# Editing a nanobody against a YhbY family RNA-binding protein

Target, from a Spirochaetota bacterium: MNSIPRKKIKYLKACAHGMKPVVLIGKNGLSQAVLNAIDEVLLSHELIKIKFIDCKEERRELAQQIVEKTGSSLVTMIGNVLIIYRQHPEAEKRQYELAAM

Starting nanobody, numbered sequentially along the chain: EVQLVESGGGVVQPGGSLRLSCVASRIDVRISIMAWYRQTPGNQRDWLATIAPGDIPIYADSVKGRFTVSRDNAKNTVYLQMNSLRPEDTALYYCRDKPGNYWGQGTLVTVSS

In silico complex, binder last:
């Protein structure tokens, strides 16, 4: 589990507040296709919301699997919405200024 | 197509102030990550400030306390307020939409006595 310092978590939570979920997770859970889609949107946006629908009881287990399998970091989970962060591997493409904090 | 147009550059004396504007079209600055950079001849563009959704700013150490980034969502415009200007602040200043990697054409700031 990748740990982000508390100060940076607070910043990322605030940035994410008005975002819409970009991935919806339904009854079929985490397929490889869903994991690939999450990886692609993490590369494009770094900070994303994922919403669980029709699988709400499993959401905490699925959240852990998503974080582990995508190499992302948990920012928070609010109800059925998971917020995760993964910085772009190329420094020039990073959108959030976490290093400057 | 996305366009960013900077304005507000000019000639000021050391210790003076300027406010730069970046008017955006075909993107919504409210939900984007907008940044200011500057460039001197022969050098790479230097990052100055970024404003994220929720109006959360972050600054480079070289300008912290002197520069303020903000936005007016109704005008789809991002601002850079520059105070206590120094000759070293002389540069071409650029606005950038980071998610789309769009840049403006720049506005020149000259700090000279």

All structures and binding effects here are computed predictions, not experimental measurements.

## I33S and I58V

The binder's I33, in CDR1, lay against target Q95 and Y96, while I58, in CDR2, met target Y11, E97 and M101. The candidate was predicted to associate far more readily than the starting design and became the incumbent. V58 kept those partners, S33 formed backbone hydrogen bonds with Q95, and binder A52 and P53 reached target Y96. Smaller side chains may have let the loops settle closer.

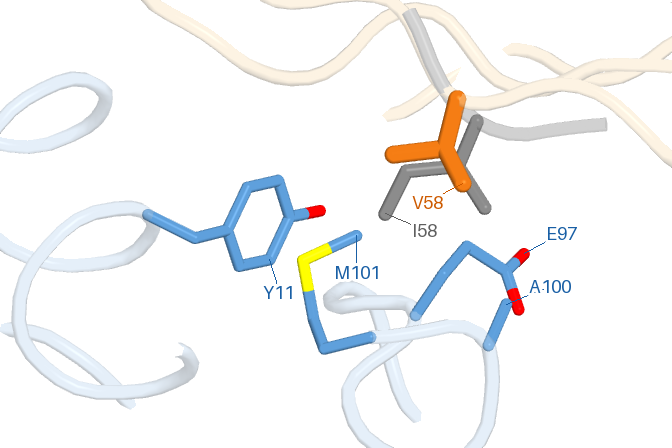
I58V beside target Y11, E97 and M101, with the old side chain gray, the new one orange and target residues blue. In every panel, a dashed line is a polar contact in that particular model; only those that persist from model to model count as bonds in the text.

## G54M, K98E, P99N and N101T

G54 grazed target C15. In CDR3, K98 bonded to the target's R94 backbone and formed a salt bridge with E97, P99 touched target Q95, and N101 met target E92. The predicted interaction was far weaker than the incumbent's. No reliable complex emerged. Placing glutamate opposite E97 plausibly turned attraction into repulsion, though the other edits may have contributed.

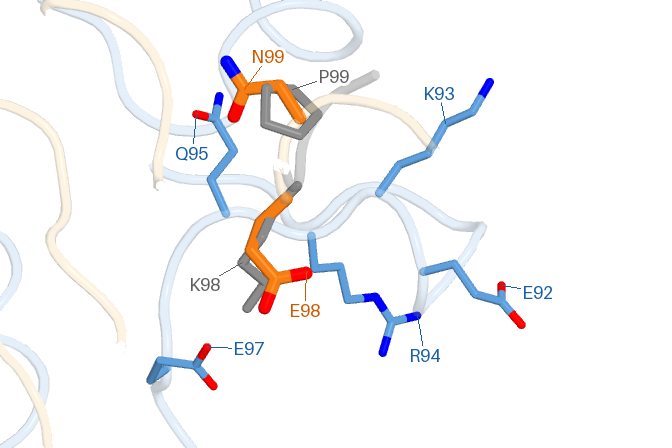
K98E and P99N overlaid on the incumbent's pose, near target R94, Q95 and E97.

## R30E and S33I

R30 had no lasting target partner, while S33 hydrogen-bonded to target Q95. For predicted binding, this was a large step backward. I33 touched target Q95 and Y96 without those bonds, binder A52 and P53 lost Y96, and V58 lost target M101. This reversal suggested that serine had driven the earlier gain, although E30, still out of contact, could have mattered.

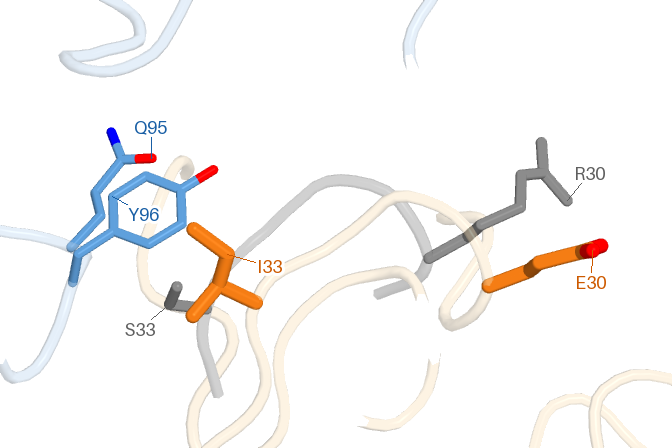
S33I and R30E, with target Q95 and Y96.

## T50Y and P53L

In CDR2, T50 hydrogen-bonded to target E97, and P53 rested against target Y96. The candidate was expected to associate far less readily than the incumbent. Its placement was uncertain. Tyrosine retains a hydroxyl but holds it much farther out, and leucine removes proline's backbone constraint; either could have disturbed the fit.

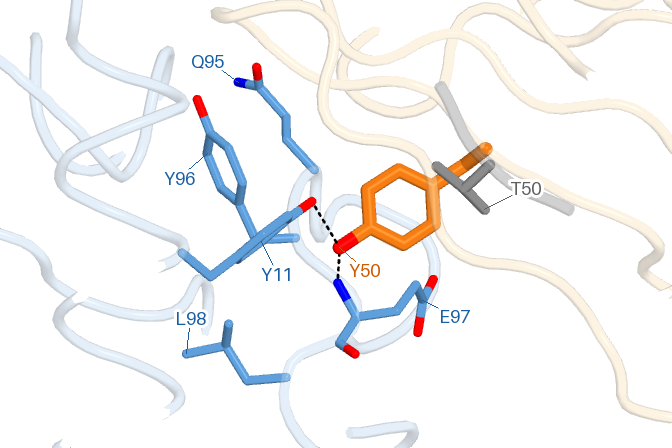
T50Y near target Y11, Y96 and E97.

## S32A, S33I, I56V and G100R

S32 brushed target Q95, S33 bonded to it, I56 covered target Y11, A14 and C15, and G100 had no regular partner. The modelled interaction lost much strength. With no dependable structure, blame was hard to assign, but isoleucine at 33 was again a suspect.

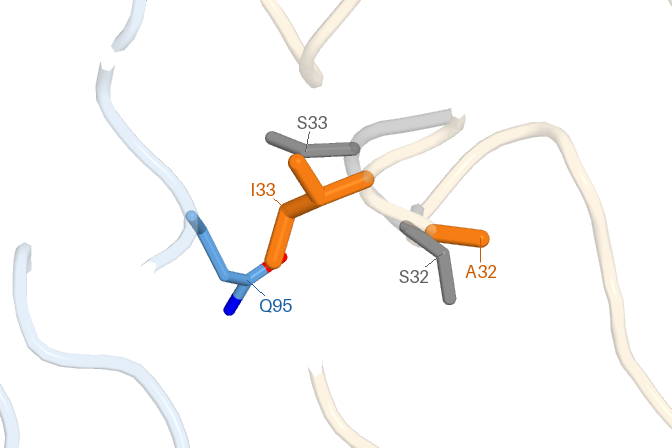
S33I and S32A overlaid on the incumbent's pose, beside target Q95.

## G54V and V58L

G54 skimmed target C15, and V58 nestled among target Y11, E97 and M101. Predicted binding fell far below the incumbent's. The complex could not be modelled confidently. Valine may have blocked a backbone shape available to glycine, or leucine may have fitted poorly at 58.

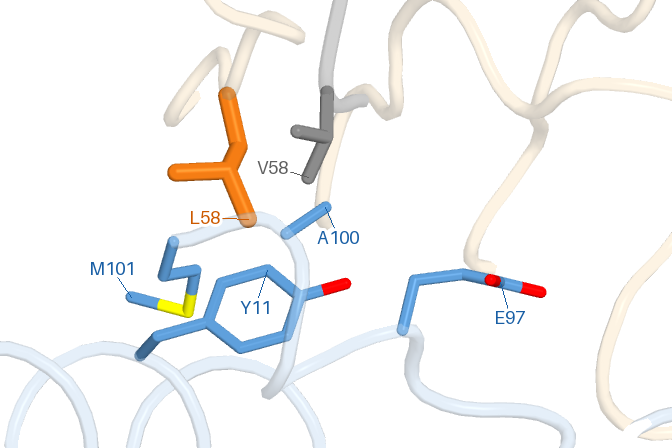
V58L among target Y11, E97 and M101.

## S32A and S33M

Both CDR1 serines faced target Q95, S32 loosely and S33 through hydrogen bonds. The candidate was predicted to associate much less readily. No convincing arrangement was found. Methionine is long and lacks a hydroxyl, so it probably suited this close polar contact poorly, though S32A was not tested alone.

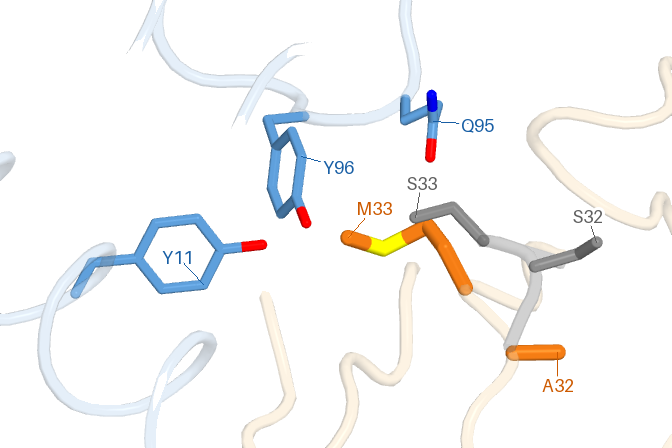
S33M and S32A near target Q95 and Y96.

## K98N and N101F

K98 engaged the target's R94 backbone and E97 side chain, while binder N101 touched target E92. The computed interaction weakened greatly. Its geometry was unresolved. Short, neutral asparagine cannot make lysine's salt bridge, and phenylalanine offers an acidic neighbor no hydrogen bond.

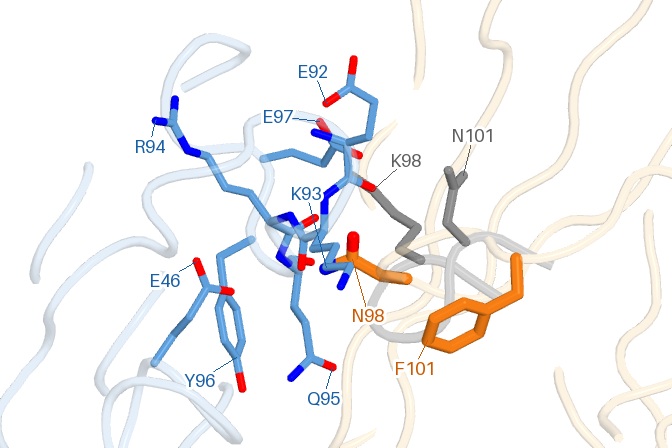
K98N and N101F overlaid on the incumbent's pose, near target E92, R94 and E97.

## I56L and R96K

I56 lay against the target's helical Y11, A14 and C15, and binder R96, in CDR3, hydrogen-bonded to the target's E92 backbone. For predicted binding, this was a step backward. K96 kept its bond, and L56 kept its neighbors while adding a backbone hydrogen bond with Y11, but binder V58 lost target M101. Leucine's different branching may have shifted CDR2; an extra hydrogen bond did not guarantee a gain.

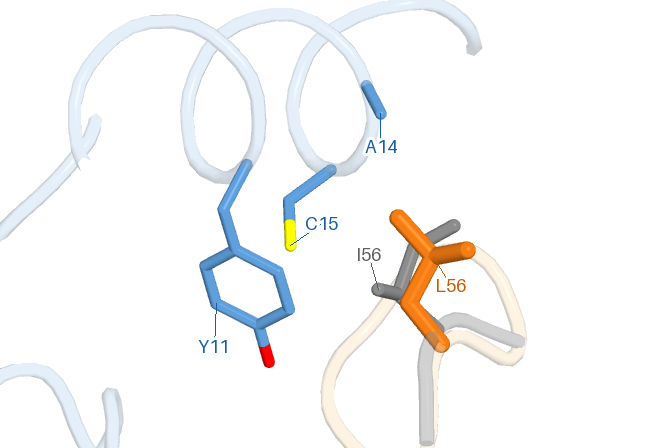
I56L against target Y11, A14 and C15.

## S32N and G100S

S32 only grazed target Q95, and G100 made no consistent contact. The candidate was expected to associate more readily and became the incumbent. Neither edited position gained a partner, although binder K98 now leaned against target Q95. The contacts explained little, and an indirect effect on loop shape was possible.

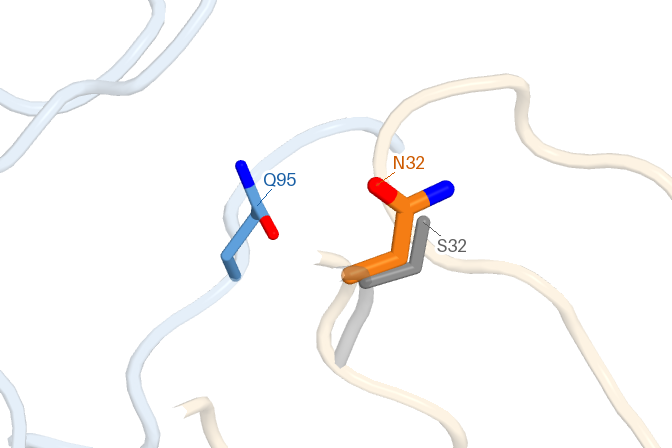
S32N beside target Q95.

## R30G, I31N, S33M and P99R

R30 had no stable partner, while I31 brushed target Q95, S33 bonded to it and P99 pressed against it. The predicted interaction lost much of the incumbent's strength. No trustworthy complex resulted. Long side chains at 33 and 99 may have crowded Q95 from both CDR1 and CDR3.

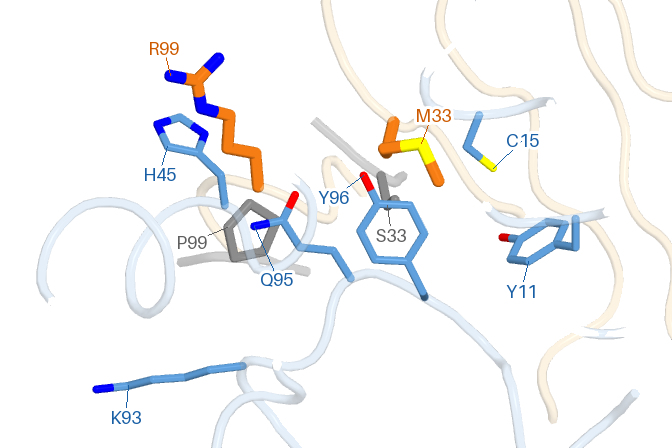
S33M and P99R near target Q95 and Y96.

## I31L, S33Y, P53Y and V58L

I31 skimmed target Q95 and S33 bonded to it. P53 touched target M19 and Y96, and V58 met target Y11, E97 and M101. In modelled binding, this was a large setback. The binder's position was unclear. Aromatic rings at 33 and 53 probably demanded more room than the interface allowed.

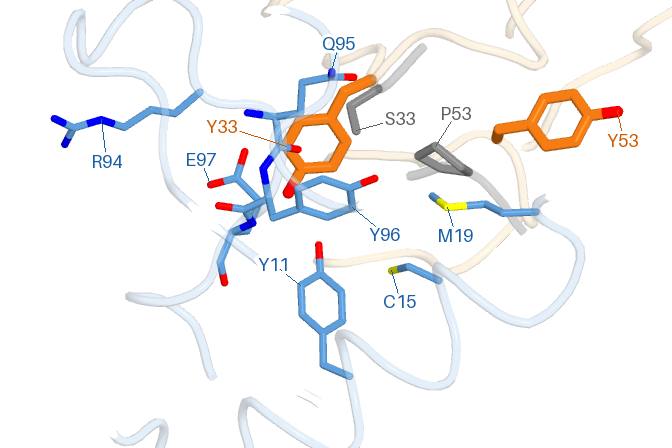
S33Y and P53Y overlaid on the incumbent's pose, near target M19, Q95 and Y96.

## T50S and P99G

T50 hydrogen-bonded to target E97, and P99 sat against target Q95. The candidate was predicted to associate far less readily. S50 preserved the bond and binder A52 gained target C15, but G99 scarcely reached Q95. Losing proline's surface and rigidity was a plausible cause, though threonine's methyl group may also have mattered.

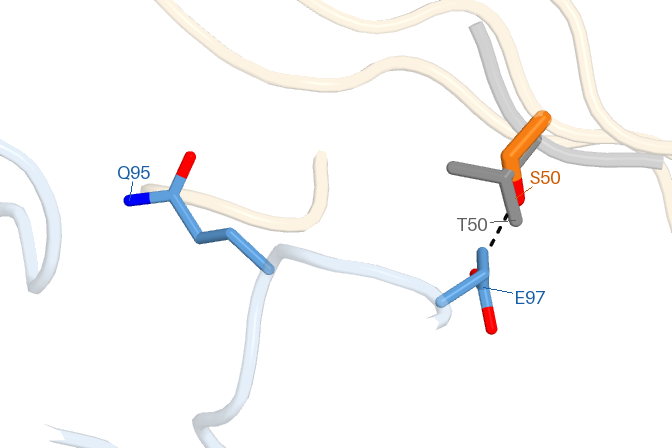
T50S near target Q95 and E97.

## A52I and P99D

A52 touched target Y96, and P99 touched target Q95. The computed interaction was far weaker than the incumbent's. No credible binding arrangement appeared. Isoleucine may have overfilled the space beside Y96, while aspartate replaced a rigid ring with negative charge near an already acidic loop.

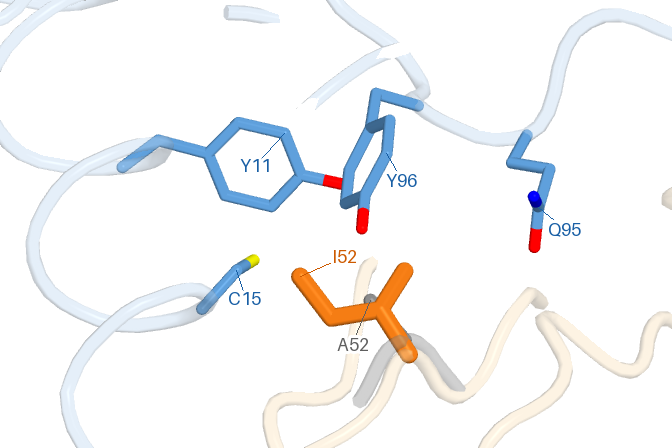
A52I overlaid on the incumbent's pose, near target C15, Q95 and Y96.

## I31N, S33I, P99R and S100Y

Target Q95 met I31 lightly, S33 through hydrogen bonds and P99 through close contact; S100 had no steady partner. For predicted binding, this was another large step backward. The binder shifted: I33 met target C15, R99 bonded to the target's C15 and H17 backbones, N31 grazed H17, and Y100 stayed unengaged. Despite other new contacts, binder A52 lost target Y96 and P53 lost target M19. The new arrangement apparently could not replace the original grip around Q95.

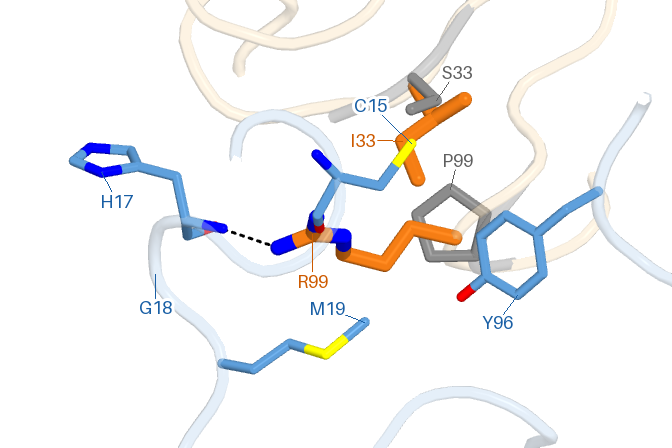
P99R and S33I near target C15, H17 and Y96, with the incumbent overlaid on the candidate's pose.

## A52S, I56V, P57T and R96K

A52 touched target Y96, I56 covered target Y11, A14 and C15, and P57 had no persistent partner. Binder R96 lay against target E92 and bonded to its backbone. The candidate was predicted to associate more readily and became the incumbent. S52 and V56 kept their partners, K96 kept the bond, and binder K98 gained contact with target R94. These small changes did not single out a cause. Still, I56V and R96K were evidently tolerable here, casting suspicion on the edits that had accompanied them earlier.

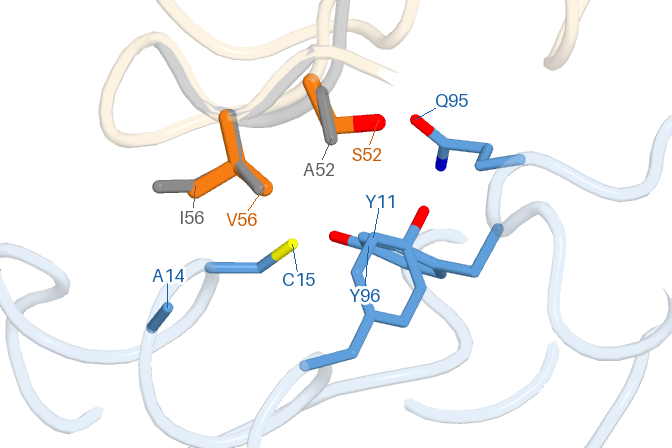
I56V and A52S near target Y11, A14, C15 and Y96.

## S52E, P53F, G54A and K98L

S52 and P53 met target Y96, P53 also reached target M19, and G54 brushed target C15. K98 engaged target R94, Q95 and E97. The predicted interaction lost much strength. No reliable structure was obtained. Leucine could not supply the salt bridge, and the enlarged CDR2 residues probably added crowding.

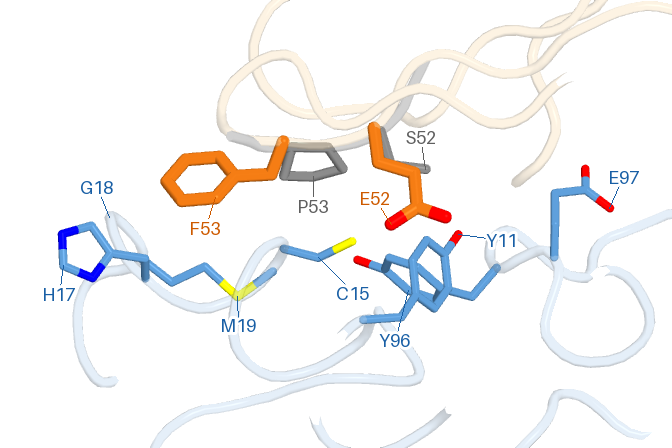
P53F and S52E overlaid on the incumbent's pose, near target C15, M19 and Y96.

## The final design

The best design carried S32N, I33S, A52S, I56V, P57T, I58V, R96K and G100S. It had a confidently modelled interface and far better predicted binding than the start.

Final sequence: EVQLVESGGGVVQPGGSLRLSCVASRIDVRINSMAWYRQTPGNQRDWLATISPGDVTVYADSVKGRFTVSRDNAKNTVYLQMNSLRPEDTALYYCKDKPSNYWGQGTLVTVSS

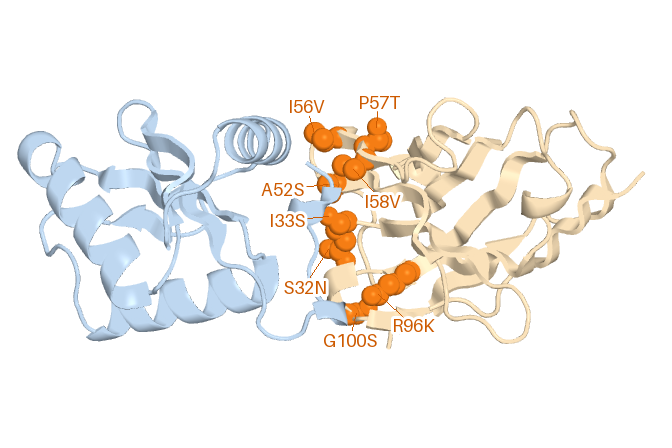
The final complex, with the target pale blue, the binder pale orange and side chains that differ from the start as orange spheres.

## What this target wants from a binder

The predictions favor a close fit around the target's R94–E97 loop. Target Q95 suits a small polar serine at binder position 33 and proline at 99. Target E97 pairs with positively charged K98 and accepts hydrogen bonds from T50 and framework W47, which was never edited. Binder K96 and N101 meet target E92.

Elsewhere, they favor compact side chains: serine or alanine at binder 52 and proline at 53 against target Y96, and valines at 56 and 58 across the target's Y11, A14, C15 and M101 surface.

They argue against bulk at binder positions 33, 50 and 52–54, leucine at 56 or 58, and replacing K98 or P99. Because edits always came in groups, these preferences remain inferences, best supported at the repeatedly varied positions 33, 98 and 99.